A small serine sits on a helix of the target, a bacterial type II toxin-antitoxin system toxin of the PemK/MazF family, with an antibody loop gathered around it. The binder is an Fv, its heavy chain (HC) and light chain (LC) each numbered sequentially. All structures and outcomes here come from computer prediction, not laboratory measurement.

Target: MDKLNFGDIVLLKFPFTDTKTFKKRPALIINDLNDDDVIVCRITSKIYKTPFDVYIDNWEKSGLRLPSVIRVHKLATLEKDMVEIVMGKIHNSLKEKIRTIITKLTD

Starting design: VH: EVQLVQSGAEVKKPGSSVKVSCKASGYTFTDYDTHWVRQAPGQGLEWIGEILPGLGAAKYNQKFKDRATLTVDKSTSTAYMELSSLRSEDTAVYYCARVANIKSRLVMDVWGQGTLVTVSS VL: DIQMTQSPSSVSASVGDRVTITCKASQSIDDYLAWYQQKPGKSPKLLIYKTNNLQSGVPSRFSDSGSGTDFTLTISSLQPEDFATYFCQQYDSYPWTFGGGTKVEIK

Modelled complex:
């Protein structure tokens, strides 16, 4: 797997362990840790409106099939080989919004 | 109807601070980020920054980072922009504008009427 | 910072004329461009965003085209209420930046 960058939208090989489905799920790359791990946050087509949720409606460039929400507070560390494919990437202004929200997670 | 109503014009001395208010009505305040833009007389538009109302988290144009402070009061649906260490070149009309955070179009679709800030000795 | 170069700085035109305004970005902004109209003493008013997405209430004589770095705003048949200053704005990357404006004047 080539280097993953903040803002990449990936398809995971397996569902998150706390879900009740077996569907492969998209996730947003937050950081490539350079030690065979990556930090991701969840992407879902179920629309949530918490202060930590970022809406994606330009899904064609992101590789998503449906309007979706990035759940910035739903972070996980995964092995990099859990990533099946890079589907696309988010818009630069959305990356800035996510940086702002991440900064507030430590407040 | 959707409105952003700003505080009145201000005249300030160099070195002082100004705090401009922007009262929102006619929409759910937390569904929109508030952006601030200024326009010096006869000049173009300059983006100052944004504030996310749910977290009170702000992002600034680097030019203003050390002097500008953006805040919100969710209970009154009001955004504030404070600019410190004022200089004559800060003389401008200051605008607030909303940007939907529940859509990815990220455009300033409604603007306040503007607040003239004049900085003179 | 992405520089937005707008031309011409002014244009003299008559009612019924076709007016074309150009905007160039210093690097690709994909299609994340908006156009604003501003009349003297008034705040800017959003016209168009993301290629021919007309804001509600904007007449169909306004259109735009372009992607990447080169964009145009066209007024197909100028009306008396269209005499104003027009600004382009990129919203691809922070800081958001504006063109210098084009003043459309009565000939």
């Amino acid at each position: 797997m080539d280097k993953l960058n903040f803002g990449d939208i990936v398809l995971l090989k397996f569902p998150f362990t706390d879900t009740k489905t077996f569907k492969k799920r998209p996730a947003l790359i937050i950081n490539d840790l350079n030690d065979d791990d990556v930090i991701v946050c969840r992407i879902t087509s179920k629309i949530y409106k918490t202060p930590f949720d970022v809406y994606i409606d330009n899904w064609e460039k992101s590789g998503l099939r449906l309007p979706s929400v990035i759940r910035v507070h739903k972070l996980a560390t995964l092995e990099k080989d859990m990533v099946e494919i890079v589907m696309g990437k988010i818009h630069n202004s959305l990356k800035e919004k996510i940086r702002t929200i991440i900064t507030k997670l430590t407040d | 109807e959707v409105q952003l109503v700003q505080s009145g014009a201000e005249v300030k001395k160099p070195g002082s601070s100004v705090k401009v208010s922007c009262k929102a009505s006619g929409y759910t305040f937390t569904d929109y980020d508030t952006h601030w833009v200024r326009q010096a007389p006869g000049q173009g538009l300059e983006w100052i920054g944004e504030i996310l109302p749910g977290l009170g988290a702000a992002k600034y144009n680097q030019k203003f980072k050390d002097r500008a402070t953006l805040t919100v009061d969710k209970s009154t649906s009001t955004a504030y922009m404070e600019l410190s260490s004022l200089r004559s070149e800060d003389t401008a009309v200051y605008y607030c504008a909303r940007v939907a955070n529940i859509k990815s179009r990220l455009v300033m679709d409604v603007w306040g009427q503007g607040t003239l800030v004049t900085v003179s000795s | 910072d992405i520089q937005m170069t707008q031309s011409p700085s002014s244009v003299s035109a008559s009612v019924g004329d076709r007016v074309t305004i150009t905007c160039k970005a210093s690097q690709s902004i994909d299609d994340y461009l908006a156009w604003y109209q501003q009349k003297p003493g008034k705040s800017p008013k959003l016209l168009i965003y993301k290629t021919n997405n007309l804001q509600s209430g904007v007449p169909s004589r306004f259109s735009d085209s372009g992607s990447g770095t080169d964009f145009t705003l066209t007024i197909s048949s100028l009306q008396p209420e269209d005499f104003a200053t027009y600004f382009c704005q990129q919203y691809d990357s922070y800081p958001w930046t504006f063109g210098g404006g084009t003043k459309v004047e009565i000939k």

That serine is target S93, held by CDR-L3. Elsewhere, HC L55 rests against target P51, F52, I101 and K104, and salt bridges reach target K49, K61, E96 and K97. The starting design is the first running best.

## Round 1: Two amides

What does HC D33Q + S104N do?

Prediction: It scores far below the running best, with no reliable binding pose. HC D33 loses the charge that pairs with target K97, a plausible cost, though the mutation of HC S104 beside target D57 could also matter.

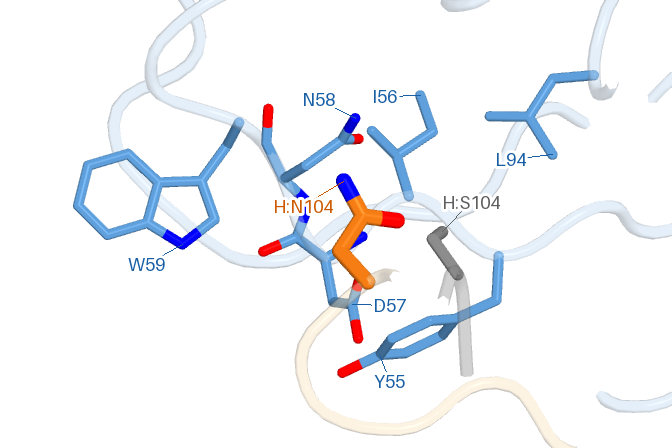
HC S104N overlaid on the earlier pose near target Y55, D57 and N58, with the old side chain gray, the new orange and the target blue. These views use one predicted model apiece and draw its polar contacts as dashes; the description keeps to bonds found in a majority of the models.

## Round 2: Proline in CDR-H2

How does HC L55P + R105I fare?

Prediction: The pair scores far below the running best and cannot be placed with confidence. HC R105 only grazes target D57, so suspicion falls on removing HC L55 from the greasy patch around target F52 and I101.

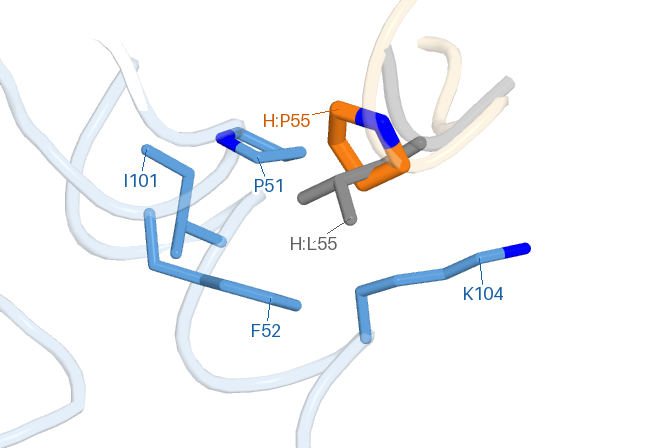
HC L55P with target P51, F52, I101 and K104.

## Round 3: Smaller light-chain residues

What follows from LC Y32L + Y91T + D92A?

Prediction: This variant scores far below the running best, and its pose is uncertain. Leucine cannot make the hydrogen bond from LC Y32 to target N58, nor alanine the one from LC D92 to target N92. LC Y91T might also disturb the backbone holding target S93.

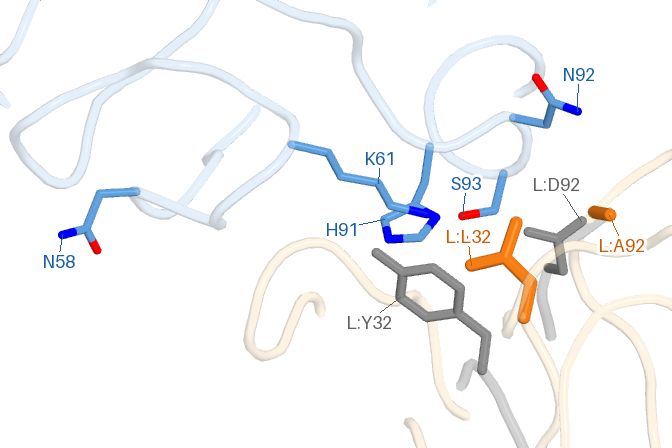
LC Y32L + D92A with target N58, H91, N92 and S93.

## Round 4: A leucine and two lysines

Where does HC G54L + HC R105K + LC W96K land?

Prediction: Far below the running best, without a dependable pose. LC W96K removes a ring that hydrogen-bonds to target S93, and HC G54L may crowd target P51. HC R105K keeps its charge near target D57.

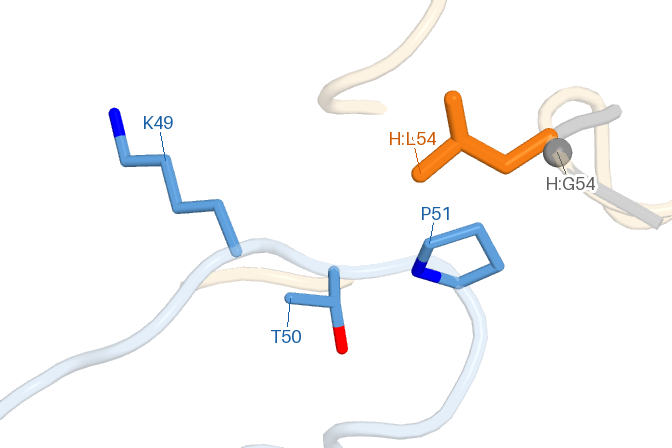
HC G54L beside target K49, T50 and P51.

## Round 5: Moving an arginine

What about HC R105N + LC Y91R?

Prediction: It scores below the running best. LC R91 gains a salt bridge to target D57, which HC 105 still just brushes. However, LC 91 and LC W96 lose hydrogen bonds to target S93, and LC S93 loses one to target N92. That network seems worth more than the new charge pair.

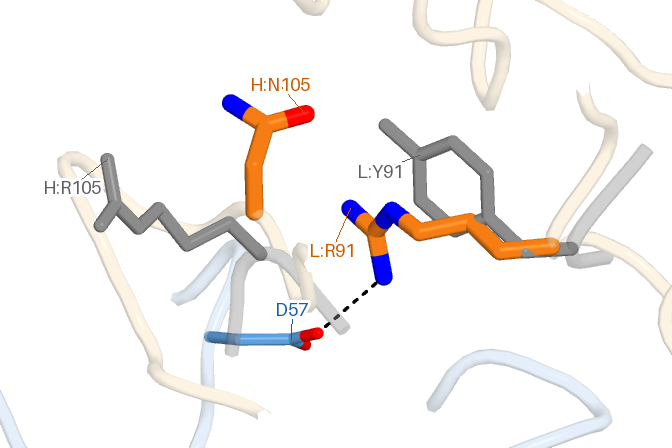
LC Y91R + HC R105N around target D57.

## Round 6: Two serines and an isomer

How does HC A57S + A58S + I102L compare?

Prediction: The trio scores far below the running best, and no trustworthy pose emerges. Beforehand, HC A57 leans on target K104, while the other two positions hardly reach the target. These contacts don't explain so large a drop.

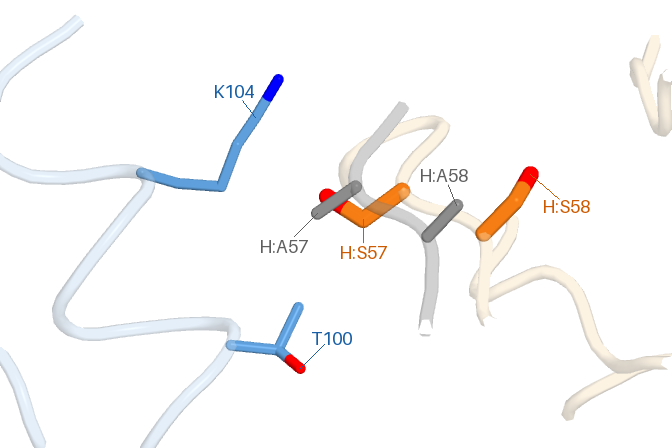
HC A57S + A58S near target T100 and K104.

## Round 7: Glutamine and phenylalanine in CDR-H3

What does HC K103Q + L106F bring?

Prediction: It scores above the running best and replaces it. HC L106 meets only target H91, whereas phenylalanine also reaches target S93, L94 and K97. HC 103, previously just skimming target Y55, now makes a backbone hydrogen bond with it and nestles against target I56, H91 and L94. Fuller coverage of this partly hydrophobic surface probably helps, though neither mutation is tested alone.

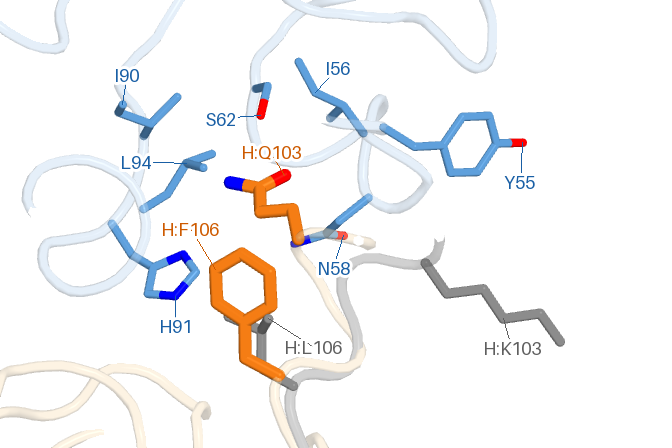
HC K103Q + L106F with target Y55, I56, H91 and L94.

## Round 8: Two heavy-chain loops

What happens with HC G56D + Q103P + S104N?

Prediction: The result scores below the running best. Proline, which has no backbone NH, loses the HC Q103 hydrogen bond to target Y55 and the contact with target H91. HC 104 keeps a side-chain bond to target D57 but loses its backbone bond. A new one from HC D56 to target K104 apparently doesn't compensate.

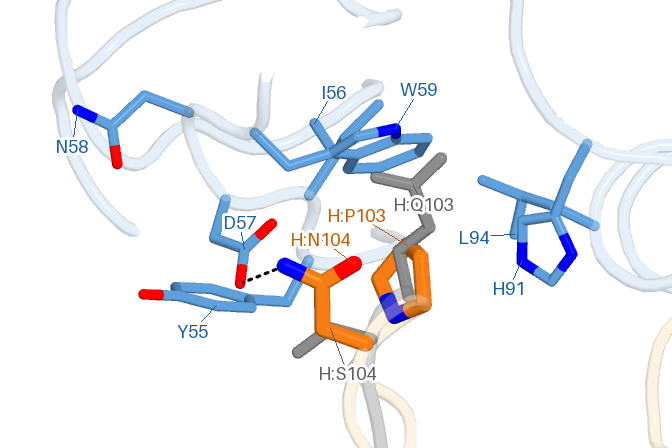
HC Q103P + S104N with target Y55, I56, D57 and H91.

## Round 9: Shifting charge

How does HC G54H + LC D31I + LC Y94R do?

Prediction: It scores far below the running best, with its placement unresolved. LC D31I removes a salt bridge to target K61, and LC Y94R replaces a ring lying against target S93 and E96. HC G54H adds bulk near target P51. Any of these could contribute.

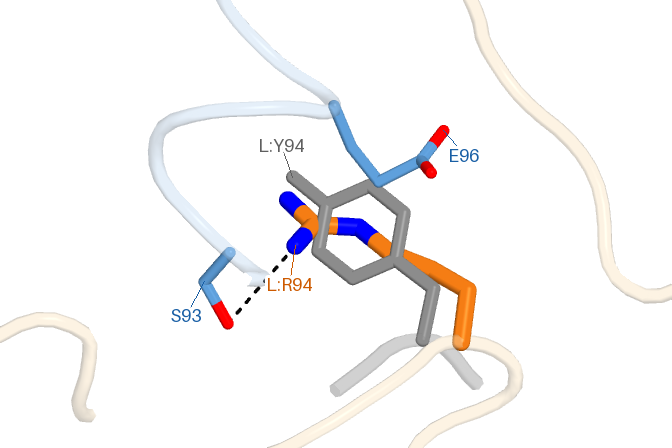
LC Y94R beside target S93 and E96.

## Round 10: Both CDR3 loops

What comes of HC Q103I + LC Y94E + LC W96S?

Prediction: This set scores far below the running best and yields no convincing pose. Stripping two aromatic rings from around target S93 is a likely cause. The branched HC I103 could also fit differently along target Y55 and I56.

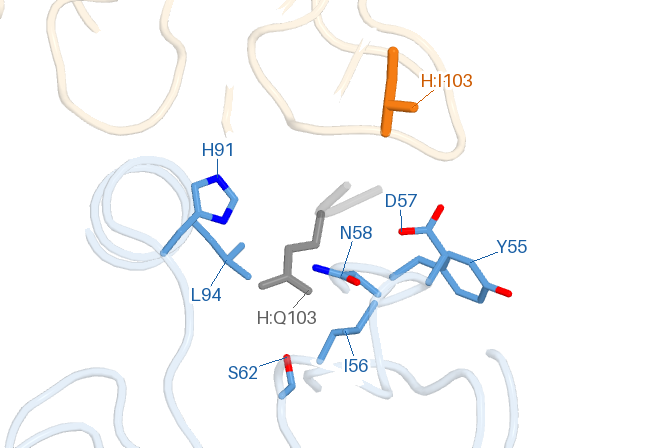
HC Q103I overlaid on the earlier pose near target Y55, I56, H91 and L94.

## Round 11: Three neighbors in CDR-H3

Where does HC I102S + Q103P + S104N land?

Prediction: It scores above the running best and is carried forward. HC S102 keeps isoleucine's contacts with target Y55 and D57 and adds a hydrogen bond to the latter. HC P103 gives up the bond to target Y55 and sits against target N58 and H91, while HC N104 bonds to the backbone of target D57. Round 8 shares two of these mutations, so their value seems to depend on what accompanies them.

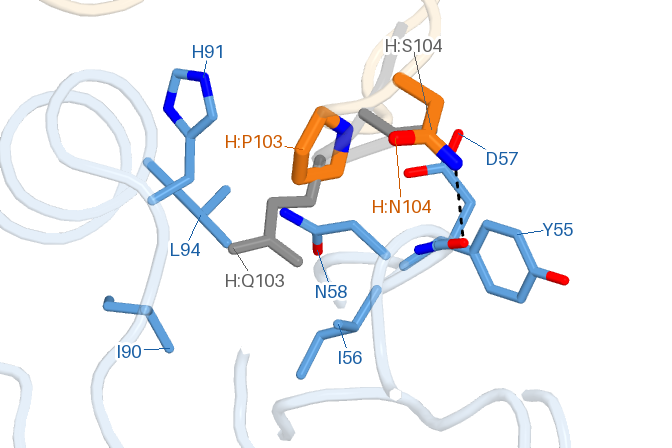
HC Q103P + S104N with target Y55, D57, N58 and H91.

## Round 12: Larger side chains

What is the effect of HC L55F + LC D92Q?

Prediction: The pair scores far below the running best, leaving the pose in doubt. Phenylalanine may not fit leucine's place by target F52, and the longer glutamine may upset the hydrogen bonds from LC D92 to target N92 and S93.

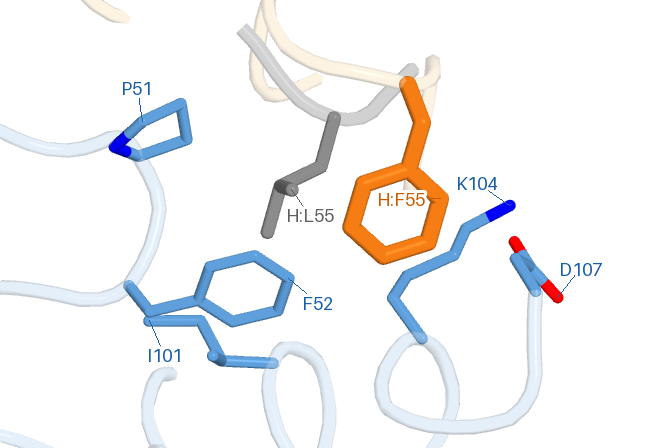
HC L55F overlaid on the earlier pose with target P51, F52, I101 and K104.

## Round 13: The interface margins

How does HC P53A + G56D + V99L fare?

Prediction: Scoring above the running best, it takes over. HC 53 still makes no stable target contact, HC 56 still grazes target K104, and HC L99 now just reaches target K97. Elsewhere, HC P103 trades target N58 for Y55 and P67, and HC N104 gains a bond to the target N58 backbone. The benefit may be indirect, through loop shape.

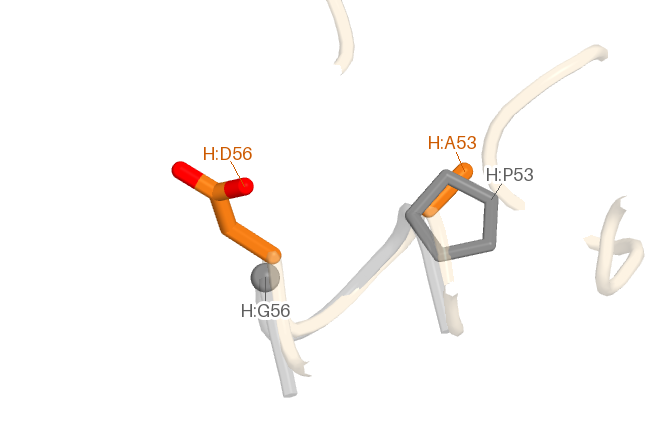
HC P53A + G56D, with no target residue close enough to draw.

## Round 14: Two aromatic positions

What does HC F106S + LC Y91F do?

Prediction: It scores below the running best. HC S106 hydrogen-bonds to target D57 but gives up the ring's packing across target H91, S93, L94 and K97. LC F91 keeps its backbone bond to target S93, making the lost packing the likelier cause.

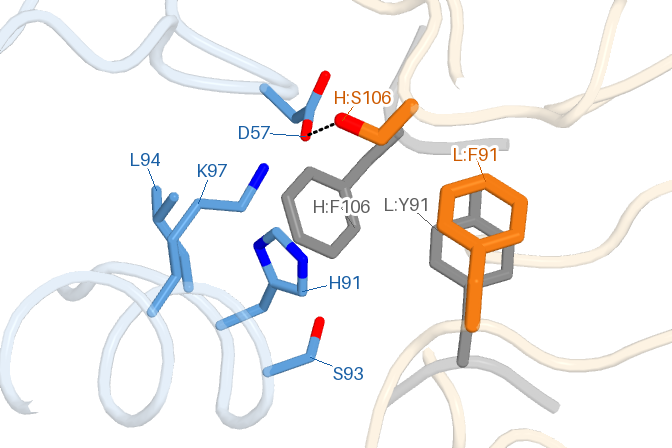
HC F106S + LC Y91F with target D57, H91, S93, L94 and K97.

## Round 15: CDR-H2 and CDR-H3

What about HC L55M + A57Q + N101I?

Prediction: This combination scores far below the running best, with no credible pose. Each mutation alters a packing contact: HC L55 with the target F52 patch, HC A57 with target K104, and HC N101 with target Y55. Their effects cannot be separated.

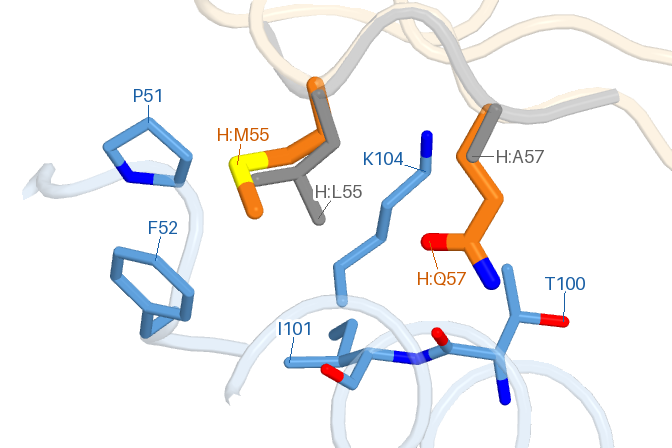
HC L55M + A57Q overlaid on the earlier pose near target F52, I101 and K104.

## Round 16: Arginines and a histidine

How does HC D56R + HC K59R + LC Y91H compare?

Prediction: It scores far below the running best. HC R56 stays marginal, while HC R59 keeps the salt bridge to target E96 and adds a hydrogen bond to target T100. But LC 91 loses its backbone bond to target S93, and LC K50 its salt bridge to target D57, losses that may outweigh the gain.

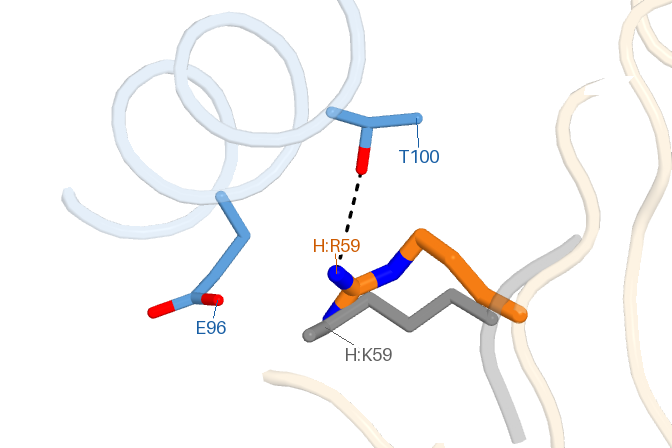
HC K59R with target E96 and T100.

## What this target wants

The overall best comes from round 13 and scores far above the start, with a moderately confident predicted interface. It carries HC P53A + G56D + V99L + I102S + K103P + S104N + L106F.

Final design: VH: EVQLVQSGAEVKKPGSSVKVSCKASGYTFTDYDTHWVRQAPGQGLEWIGEILAGLDAAKYNQKFKDRATLTVDKSTSTAYMELSSLRSEDTAVYYCARLANSPNRFVMDVWGQGTLVTVSS VL: DIQMTQSPSSVSASVGDRVTITCKASQSIDDYLAWYQQKPGKSPKLLIYKTNNLQSGVPSRFSDSGSGTDFTLTISSLQPEDFATYFCQQYDSYPWTFGGGTKVEIK

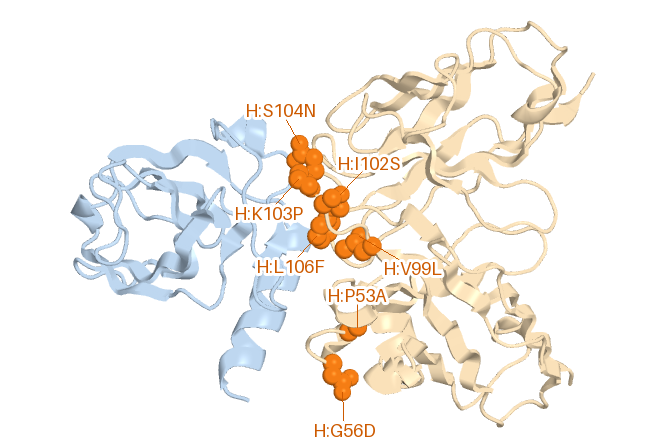
The final complex, target pale blue and binder pale orange, with side chains that differ from the start as orange spheres.

The predictions favor an aromatic ring at HC 106 against target H91, L94 and K97, and leucine at HC 55 on the target F52 patch. At HC 102 to 104, they favor a proline flanked by small polar residues along target Y55 to E60. Around target N92 and S93, they prefer the original LC Y91, D92, Y94 and W96, which combine hydrogen bonds with aromatic packing. Complementary charges complete the modelled interface: HC D33 with target K97, HC K59 with target E96, LC D30 and D31 with target K61, and LC K50 with target D57.

Because mutations always come in groups, single-position lessons remain inferences. Still, the predictions argue against replacing HC L55, shrinking HC F106, or trading the hydrogen bonds around target S93 for new contacts elsewhere.